The target was a DUF5071 domain-containing protein from Paenibacillaceae: MSNLQQLVPKHKHDLEVINKLRELKNNEVDISSIMDDLFDWLQDINWPVAQELCKVLPRYKADDLLPRIYMVLNSDDECWQYSCIYFLIPNLNTDLLNEVKDELLRIIQNPTPNEVLSEINQVAKEIFESIF

The starting design was a 63-residue minibinder: GLTRKEQIRAAIARAQSQLATALQDRDDTEKGLADYPVNPVVTEWYIRFLIRLIAALREELAQ

Folding the sequences together gives this model.
Amino acid sequence: MSNLQQLVPKHKHDLEVINKLRELKNNEVDISSIMDDLFDWLQDINWPVAQELCKVLPRYKADDLLPRIYMVLNSDDECWQYSCIYFLIPNLNTDLLNEVKDELLRIIQNPTPNEVLSEINQVAKEIFESIF
Amino acid sequence: GLTRKEQIRAAIARAQSQLATALQDRDDTEKGLADYPVNPVVTEWYIRFLIRLIAALREELAQ
Repeated sequence: MSNLQQLVPKHKHDLEVINKLRELKNNEVDISSIMDDLFDWLQDINWPVAQELCKVLPRYKADDLLPRIYMVLNSDDECWQYSCIYFLIPNLNTDLLNEVKDELLRIIQNPTPNEVLSEINQVAKEIFESIF
Repeated sequence: GLTRKEQIRAAIARAQSQLATALQDRDDTEKGLADYPVNPVVTEWYIRFLIRLIAALREELAQ
């Protein structure tokens, strides 16, 4: 499992690692131990690795994805929420979309003050309406 | 720990740094000077979001 750290980007342009992640079959390698590190890279969507991770991560299983999606959507980091809502969530399969539906509704219907001021609640509404 | 106003000031500084980088990366990509070109649609959406976030945080700080 320590070799799994080679699958975590080392810098914001480490696209070679993303290619390695893309080439893995999502059910043949257990990457649970690095999933937090991978989600940390979503904190700034302008980073090339963040954009590519949003395309690759949806292939992985619910037990790896959902706890981190829930944590991001309930975080104080609206940039992290932005990456997750606008770029990750739309790529999820139907079963995962149904699992995150209530978390999007929380942001739409009961946003925090910062979520209102940043308009992340409007981002969540736009994405919700596009999917459901 | 940090006071609420100090937290807001720190968030503004982070968002301003992210915005400056996004603007530079967009300009470098448009000029063909970027080693790692950014996606222009994604980057424009993010720039707009960062501008709104900074404005929102400044409004909260003023309260």

The target site combined aromatic and nonpolar helix residues, including Cys79, Tyr82, Tyr86, Phe87, Leu117 and Ile120, with loops bearing His13, Ile45, Asn46 and the acidic Asp44, Asp76, Asp77 and Glu119. The starting binder could not be placed on the target with confidence. All structures and outcomes here were computed, and none was measured in a laboratory.

In round 1, binder Arg52 to Gln merited a look, because it did not move predicted binding. The change removed a positive charge from helix 2, but neither version had a reliable pose to interpret. The starting design remained the current lead.

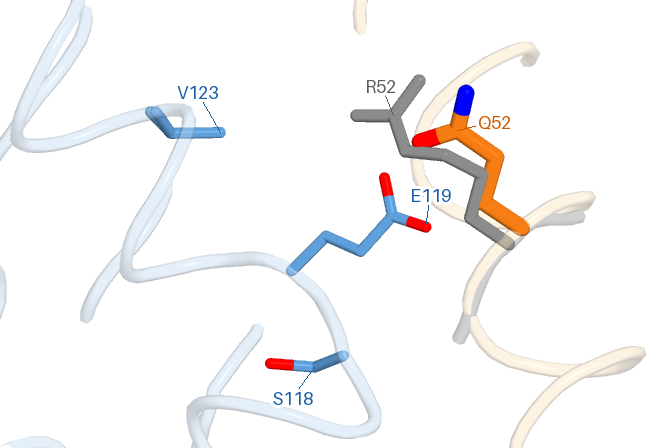
Binder Arg52 to Gln, with the old side chain gray, the new one orange, and target Ser118, Glu119 and Val123 blue. Dashes in these pictures mark polar contacts in a single prediction; a bond that most other predictions lack is treated as absent in the text.

When the binder took on Ala56 to Gly in round 2, its expected engagement with the target was about the same. The glycine, in helix 2, only grazed target Leu117. Removing the methyl group brought no evident benefit, and alanine stayed.

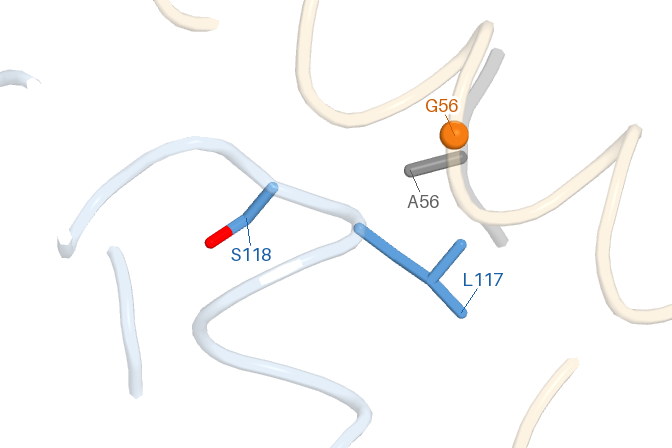
Binder Ala56 to Gly, with target Leu117 and Ser118.

Round 3 evaluated binder Trp45 to Leu, which greatly helped predicted binding. Where the pose had been uncertain, this helix 2 residue now rested against target Tyr86 and made a backbone hydrogen bond to target Tyr82. Leucine probably fitted an aromatic surface that could not accommodate the bulkier indole. This design became the current lead.

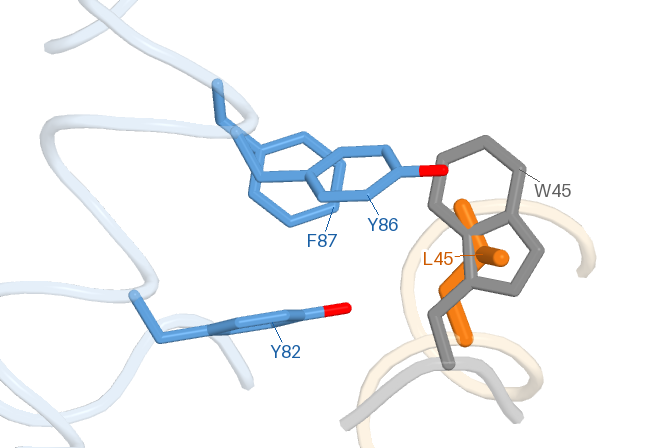
Binder Trp45 to Leu, with target Tyr82, Tyr86 and Phe87.

As for binder Gln18 to Arg and Leu57 to Ile, paired in round 4, modelled binding improved. In helix 1, Gln18 had lain against target Asp44 and Cys79. Arginine kept those contacts, adding salt bridges to target Asp44 and Asp77 and a hydrogen bond to the backbone of target Gln43. Position 57, in helix 2, touched target Leu117 before and after. Charge pairing was a plausible cause, but neither change was tested alone. Both were carried forward.

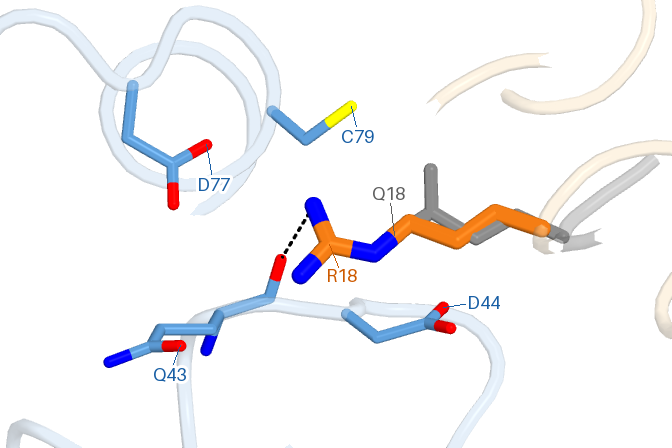
Binder Gln18 to Arg, with target Gln43, Asp44, Asp77 and Cys79.

After binder Thr3 to Ser in round 5, predicted binding was on par with that of the current lead. Neither side chain at this loop position made lasting contact with the target, and threonine was retained.

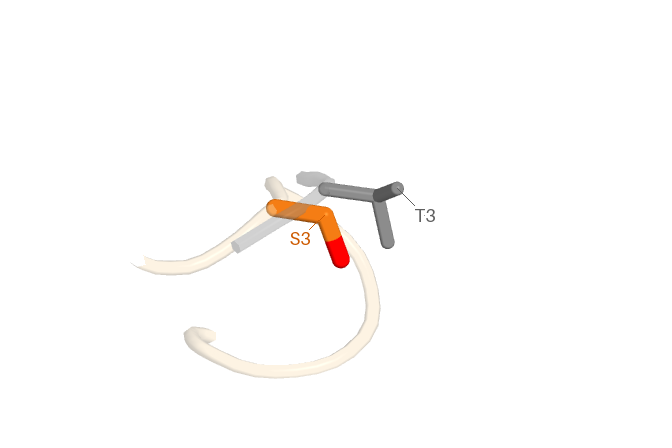
Binder Thr3 to Ser, with no target residue near enough to draw.

Binder Gln7 to Arg deserved attention in round 6, because it severely impaired computed binding. The glutamine, in helix 1, had only brushed target Asn114, and arginine found no steady partner. So faint a contact did not explain so large a loss. The change was dropped.

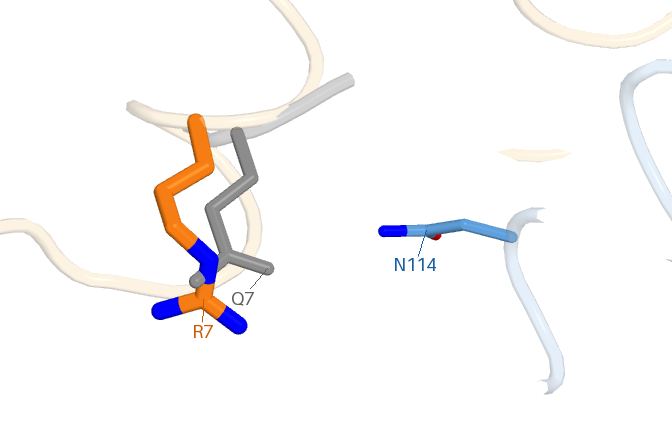
Binder Gln7 to Arg, with target Asn114.

Once the binder took on Arg18 to Tyr in round 7, its predicted engagement was enhanced. Tyrosine gave up the salt bridges and the hydrogen bond, and lay against target Gln43, Asp44 and Cys79. Elsewhere, binder Arg4 gained contact with target Pro113, and binder Gln7 with target Asp76. A broad ring apparently suited this patch better than a positive charge, despite the nearby acids. This became the current lead.

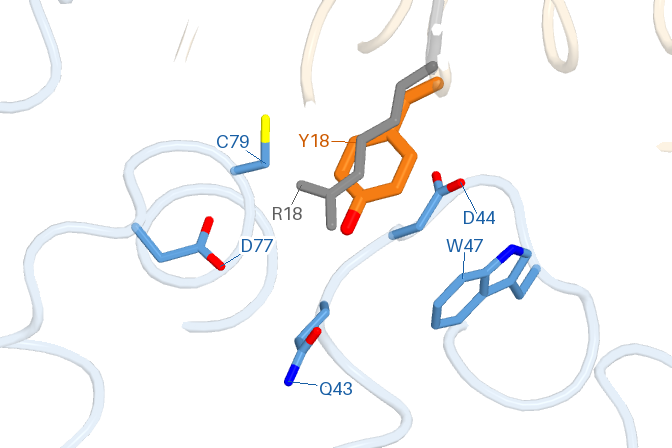
Binder Arg18 to Tyr, with target Gln43, Asp44, Trp47, Asp77 and Cys79.

Round 8 tested binder Arg52 to Tyr with Glu60 to Met, which together hurt modelled binding badly. Tyrosine touched target Ser118 and Glu119 but could not replace arginine's salt bridge to the latter. Farther along helix 2, position 60 shifted from target Leu117 to Asn114. Binder Arg4 and Gln7 also lost contacts. The missing salt bridge may have mattered, but the two effects could not be separated, and both changes were discarded.

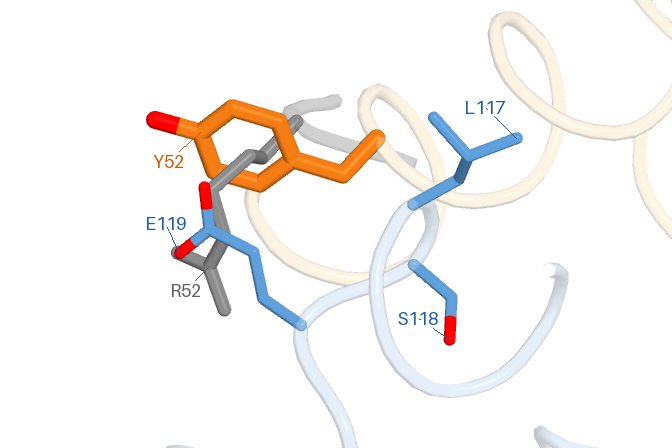
Binder Arg52 to Tyr, with target Leu117, Ser118 and Glu119.

In the case of binder Tyr18 to Gln, in round 9, predicted binding suffered greatly. The restored glutamine hydrogen-bonded to target Asp44 but lacked the ring's contacts with target Gln43 and Cys79, and binder Arg4 and Gln7 lost contacts too. One new hydrogen bond seemed a poor trade for broad packing, so tyrosine stayed.

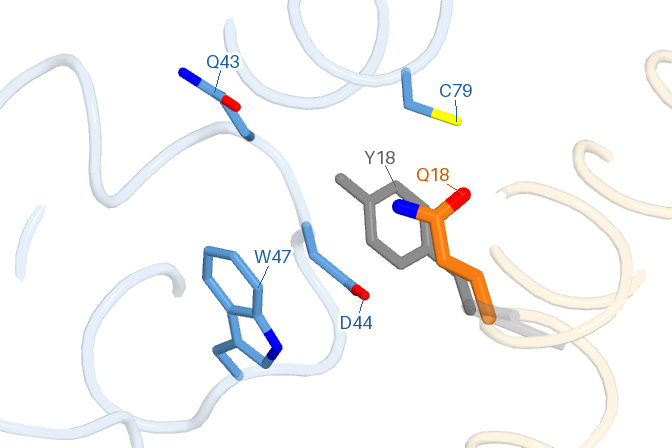
Binder Tyr18 to Gln, with target Gln43, Asp44, Trp47 and Cys79.

Following binder Phe49 to Lys in round 10, computed binding was far worse than that of the current lead. The phenyl ring, on helix 2, had nestled among target Glu78, Cys79, Tyr82 and Ile120. Lysine kept only Tyr82 of these, while hydrogen-bonding to the backbone of target Ser118. A slender, charged chain probably filled this largely nonpolar pocket poorly, and it was rejected.

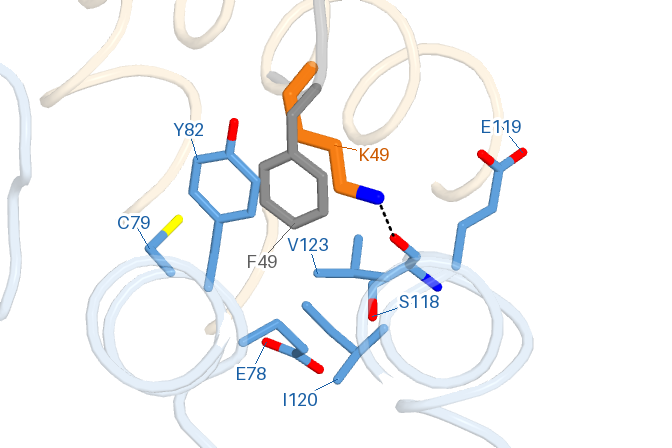
Binder Phe49 to Lys, with target Glu78, Cys79, Tyr82, Ser118 and Ile120.

Binder Leu50 to Phe was worth examining in round 11, because it sharply impaired predicted binding. The leucine, in helix 2, had scarcely reached target Cys79, yet with phenylalanine the binder had no dependable pose. The ring may have crowded the interface or the binder's own core, though the contacts could not establish this. Leucine was kept.

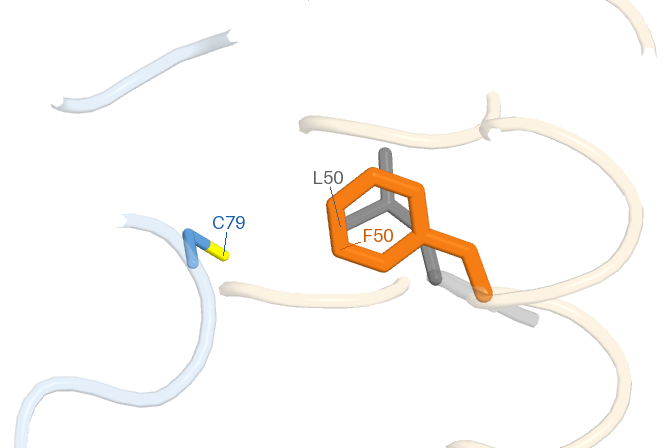
Binder Leu50 to Phe, with target Cys79.

When the binder took on Leu45 to Trp in round 12, its expected engagement was heavily impaired. Leucine had sat against target Tyr86, and restoring tryptophan made the pose uncertain again. This supported the inference from round 3 that space here was limited, and the reversal was abandoned.

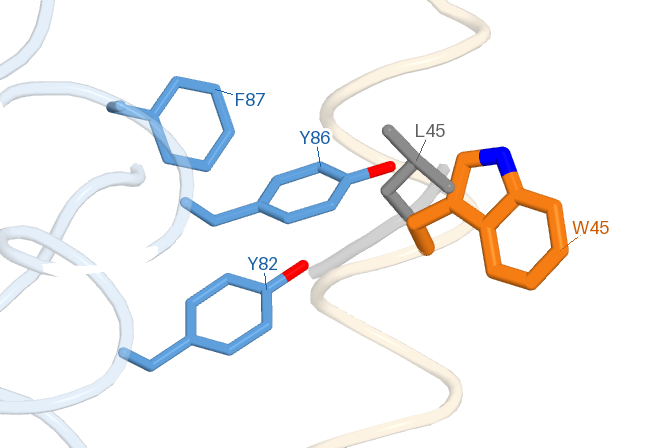
Binder Leu45 to Trp, with target Tyr82, Tyr86 and Phe87.

Round 13 assessed binder Tyr18 to Asn with Phe49 to Leu, which greatly hurt predicted binding. Both rings had touched target Cys79 and residues around it, and without them no reliable pose emerged. Lost aromatic packing was a likely cause, although neither change could be blamed individually. Neither was kept.

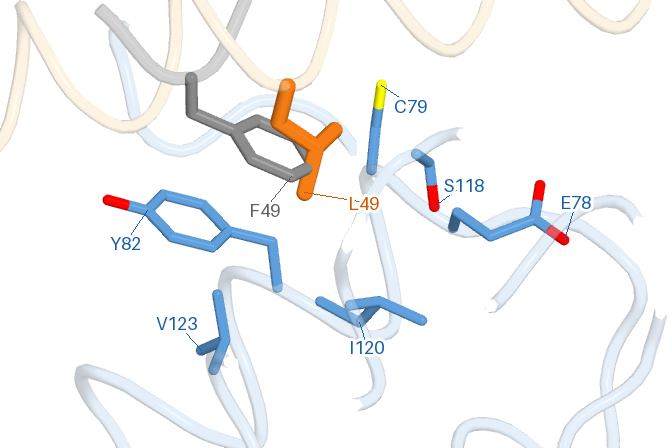
Binder Phe49 to Leu, with target Glu78, Cys79, Tyr82 and Ile120.

As for binder Tyr36 to Arg in round 14, modelled binding suffered severely. Both side chains at this loop position leaned on target His13, so the local contacts did not explain the result. Distant contacts shifted, with binder Thr43, Phe49 and Ile57 gaining some and binder Arg4, Gln7 and Ile8 losing others. The current lead stood.

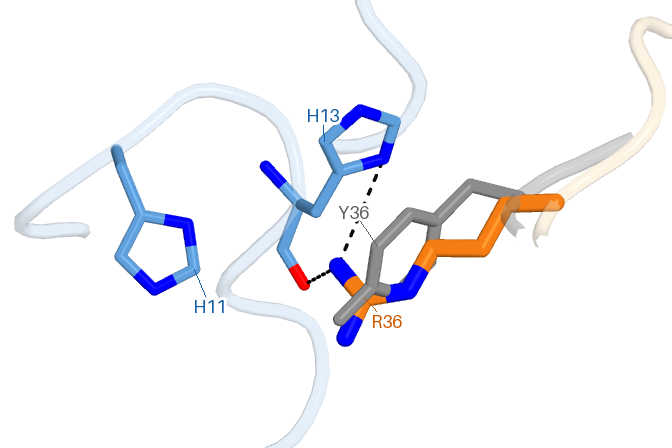
Binder Tyr36 to Arg, with target His11 and His13.

After binder Val42 to Asn in round 15, predicted binding fell far below that of the current lead. Valine, early in helix 2, had fitted against target Ile45, Gln51 and Phe87, whereas asparagine reached only Phe87. A polar amide was presumably ill suited to this mostly greasy patch, and valine remained.

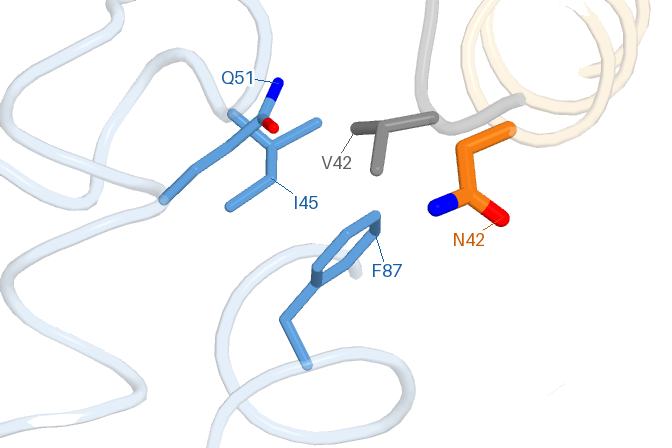
Binder Val42 to Asn, with target Ile45, Gln51 and Phe87.

Binder Tyr46 to Val merited a look in round 16, because it strongly impaired computed binding. From helix 2, tyrosine had spanned target Asp44, Ile45, Asn46 and Tyr82 and hydrogen-bonded to Asp44. Valine held only target Ile45 and Asn46. The position appeared to need tyrosine's reach, and perhaps its hydroxyl, so the change was set aside.

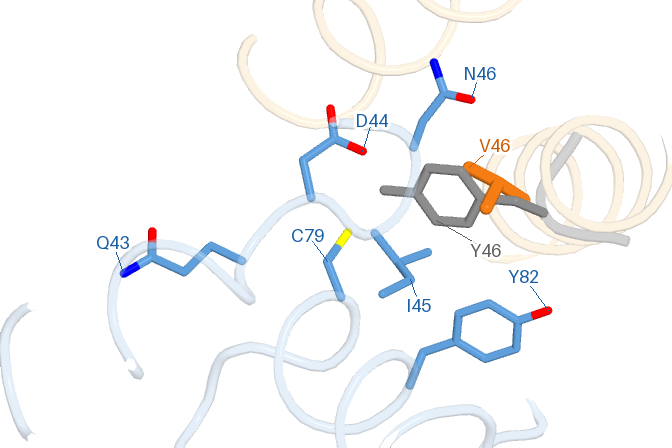
Binder Tyr46 to Val, with target Asp44, Ile45, Asn46 and Tyr82.

With Tyr36 to Asn in round 17, the binder's predicted engagement was greatly impaired. Contact with target His13 persisted, while binder Arg4 and Gln7 lost contacts. Since arginine had also fared badly, an aromatic ring may have suited the histidine best, though the contacts left this open. Tyrosine was retained.

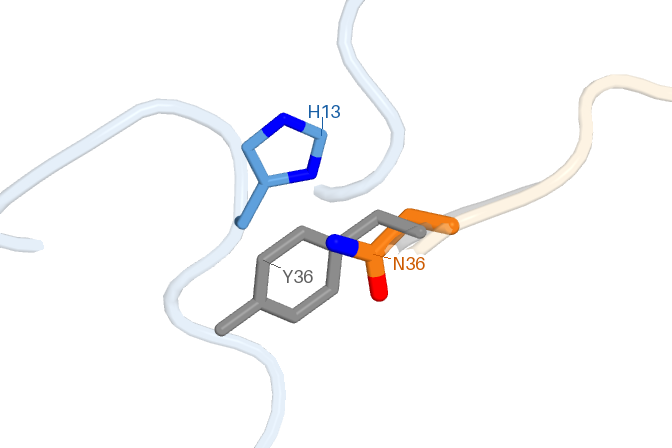
Binder Tyr36 to Asn, with target His13.

Round 18 evaluated binder Gln7 to Lys, which hurt modelled binding. In the current lead, glutamine touched target Asp76 and hydrogen-bonded to target Asn114. Lysine did neither, and binder Arg4 and Ile8 also lost their hold. New contacts from binder Arg52 and Glu60 evidently did not compensate. As in round 6, a long cationic chain seemed a poor substitute for the amide, and it was not adopted.

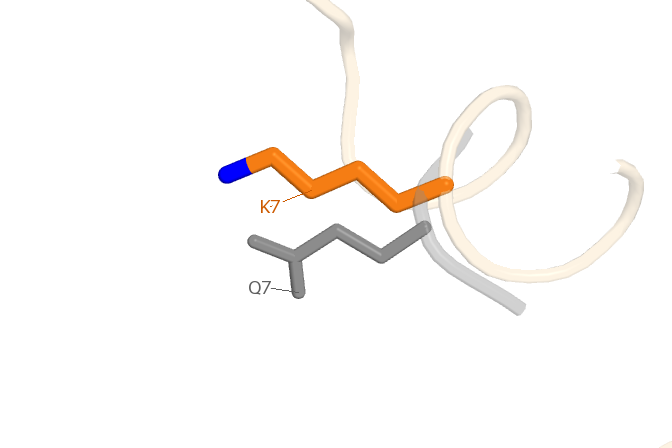
Binder Gln7 to Lys, with the old binder laid onto the new pose and no target residue near enough to draw.

The best design overall came from round 7 and differed from the start by Gln18 to Tyr, Trp45 to Leu and Leu57 to Ile. Its interface was confidently modelled, and its predicted binding was far better than that of the starting design.

Its sequence was: GLTRKEQIRAAIARAQSYLATALQDRDDTEKGLADYPVNPVVTELYIRFLIRLIAAIREELAQ

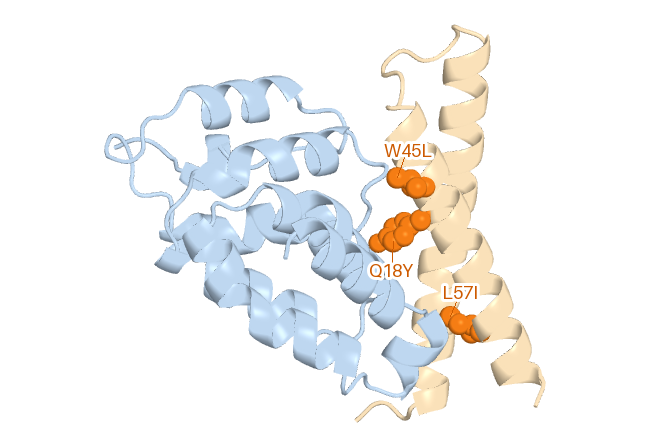
The whole final complex, with the target pale blue, the binder pale orange and the side chains that differ from the start as orange spheres.

The predictions favored a binder whose helix 2 presented a closely fitted nonpolar and aromatic face. Binder Val42 met target Ile45 and Phe87, a medium-sized Leu45 met target Tyr86, binder Tyr46 reached target Asp44 and Tyr82, and binder Phe49 filled the space by target Cys79 and Ile120. Beside this face, they favored tyrosine at binder position 18, over target Gln43, Asp44 and Cys79, and at loop position 36, against target His13.

Polar contacts completed the modelled interface. Neutral glutamine was preferred at binder position 7, near target Asp76 and Asn114. Binder Arg52 paired with target Glu119, and binder Arg14 with target Asp77 and Glu78, although the value of these salt bridges was never isolated. Within the binder, the predictions argued against bulkier rings at 45 and 50, positive charge at 7, 36 and 49, a polar amide at 42, and smaller side chains in place of the interface aromatics.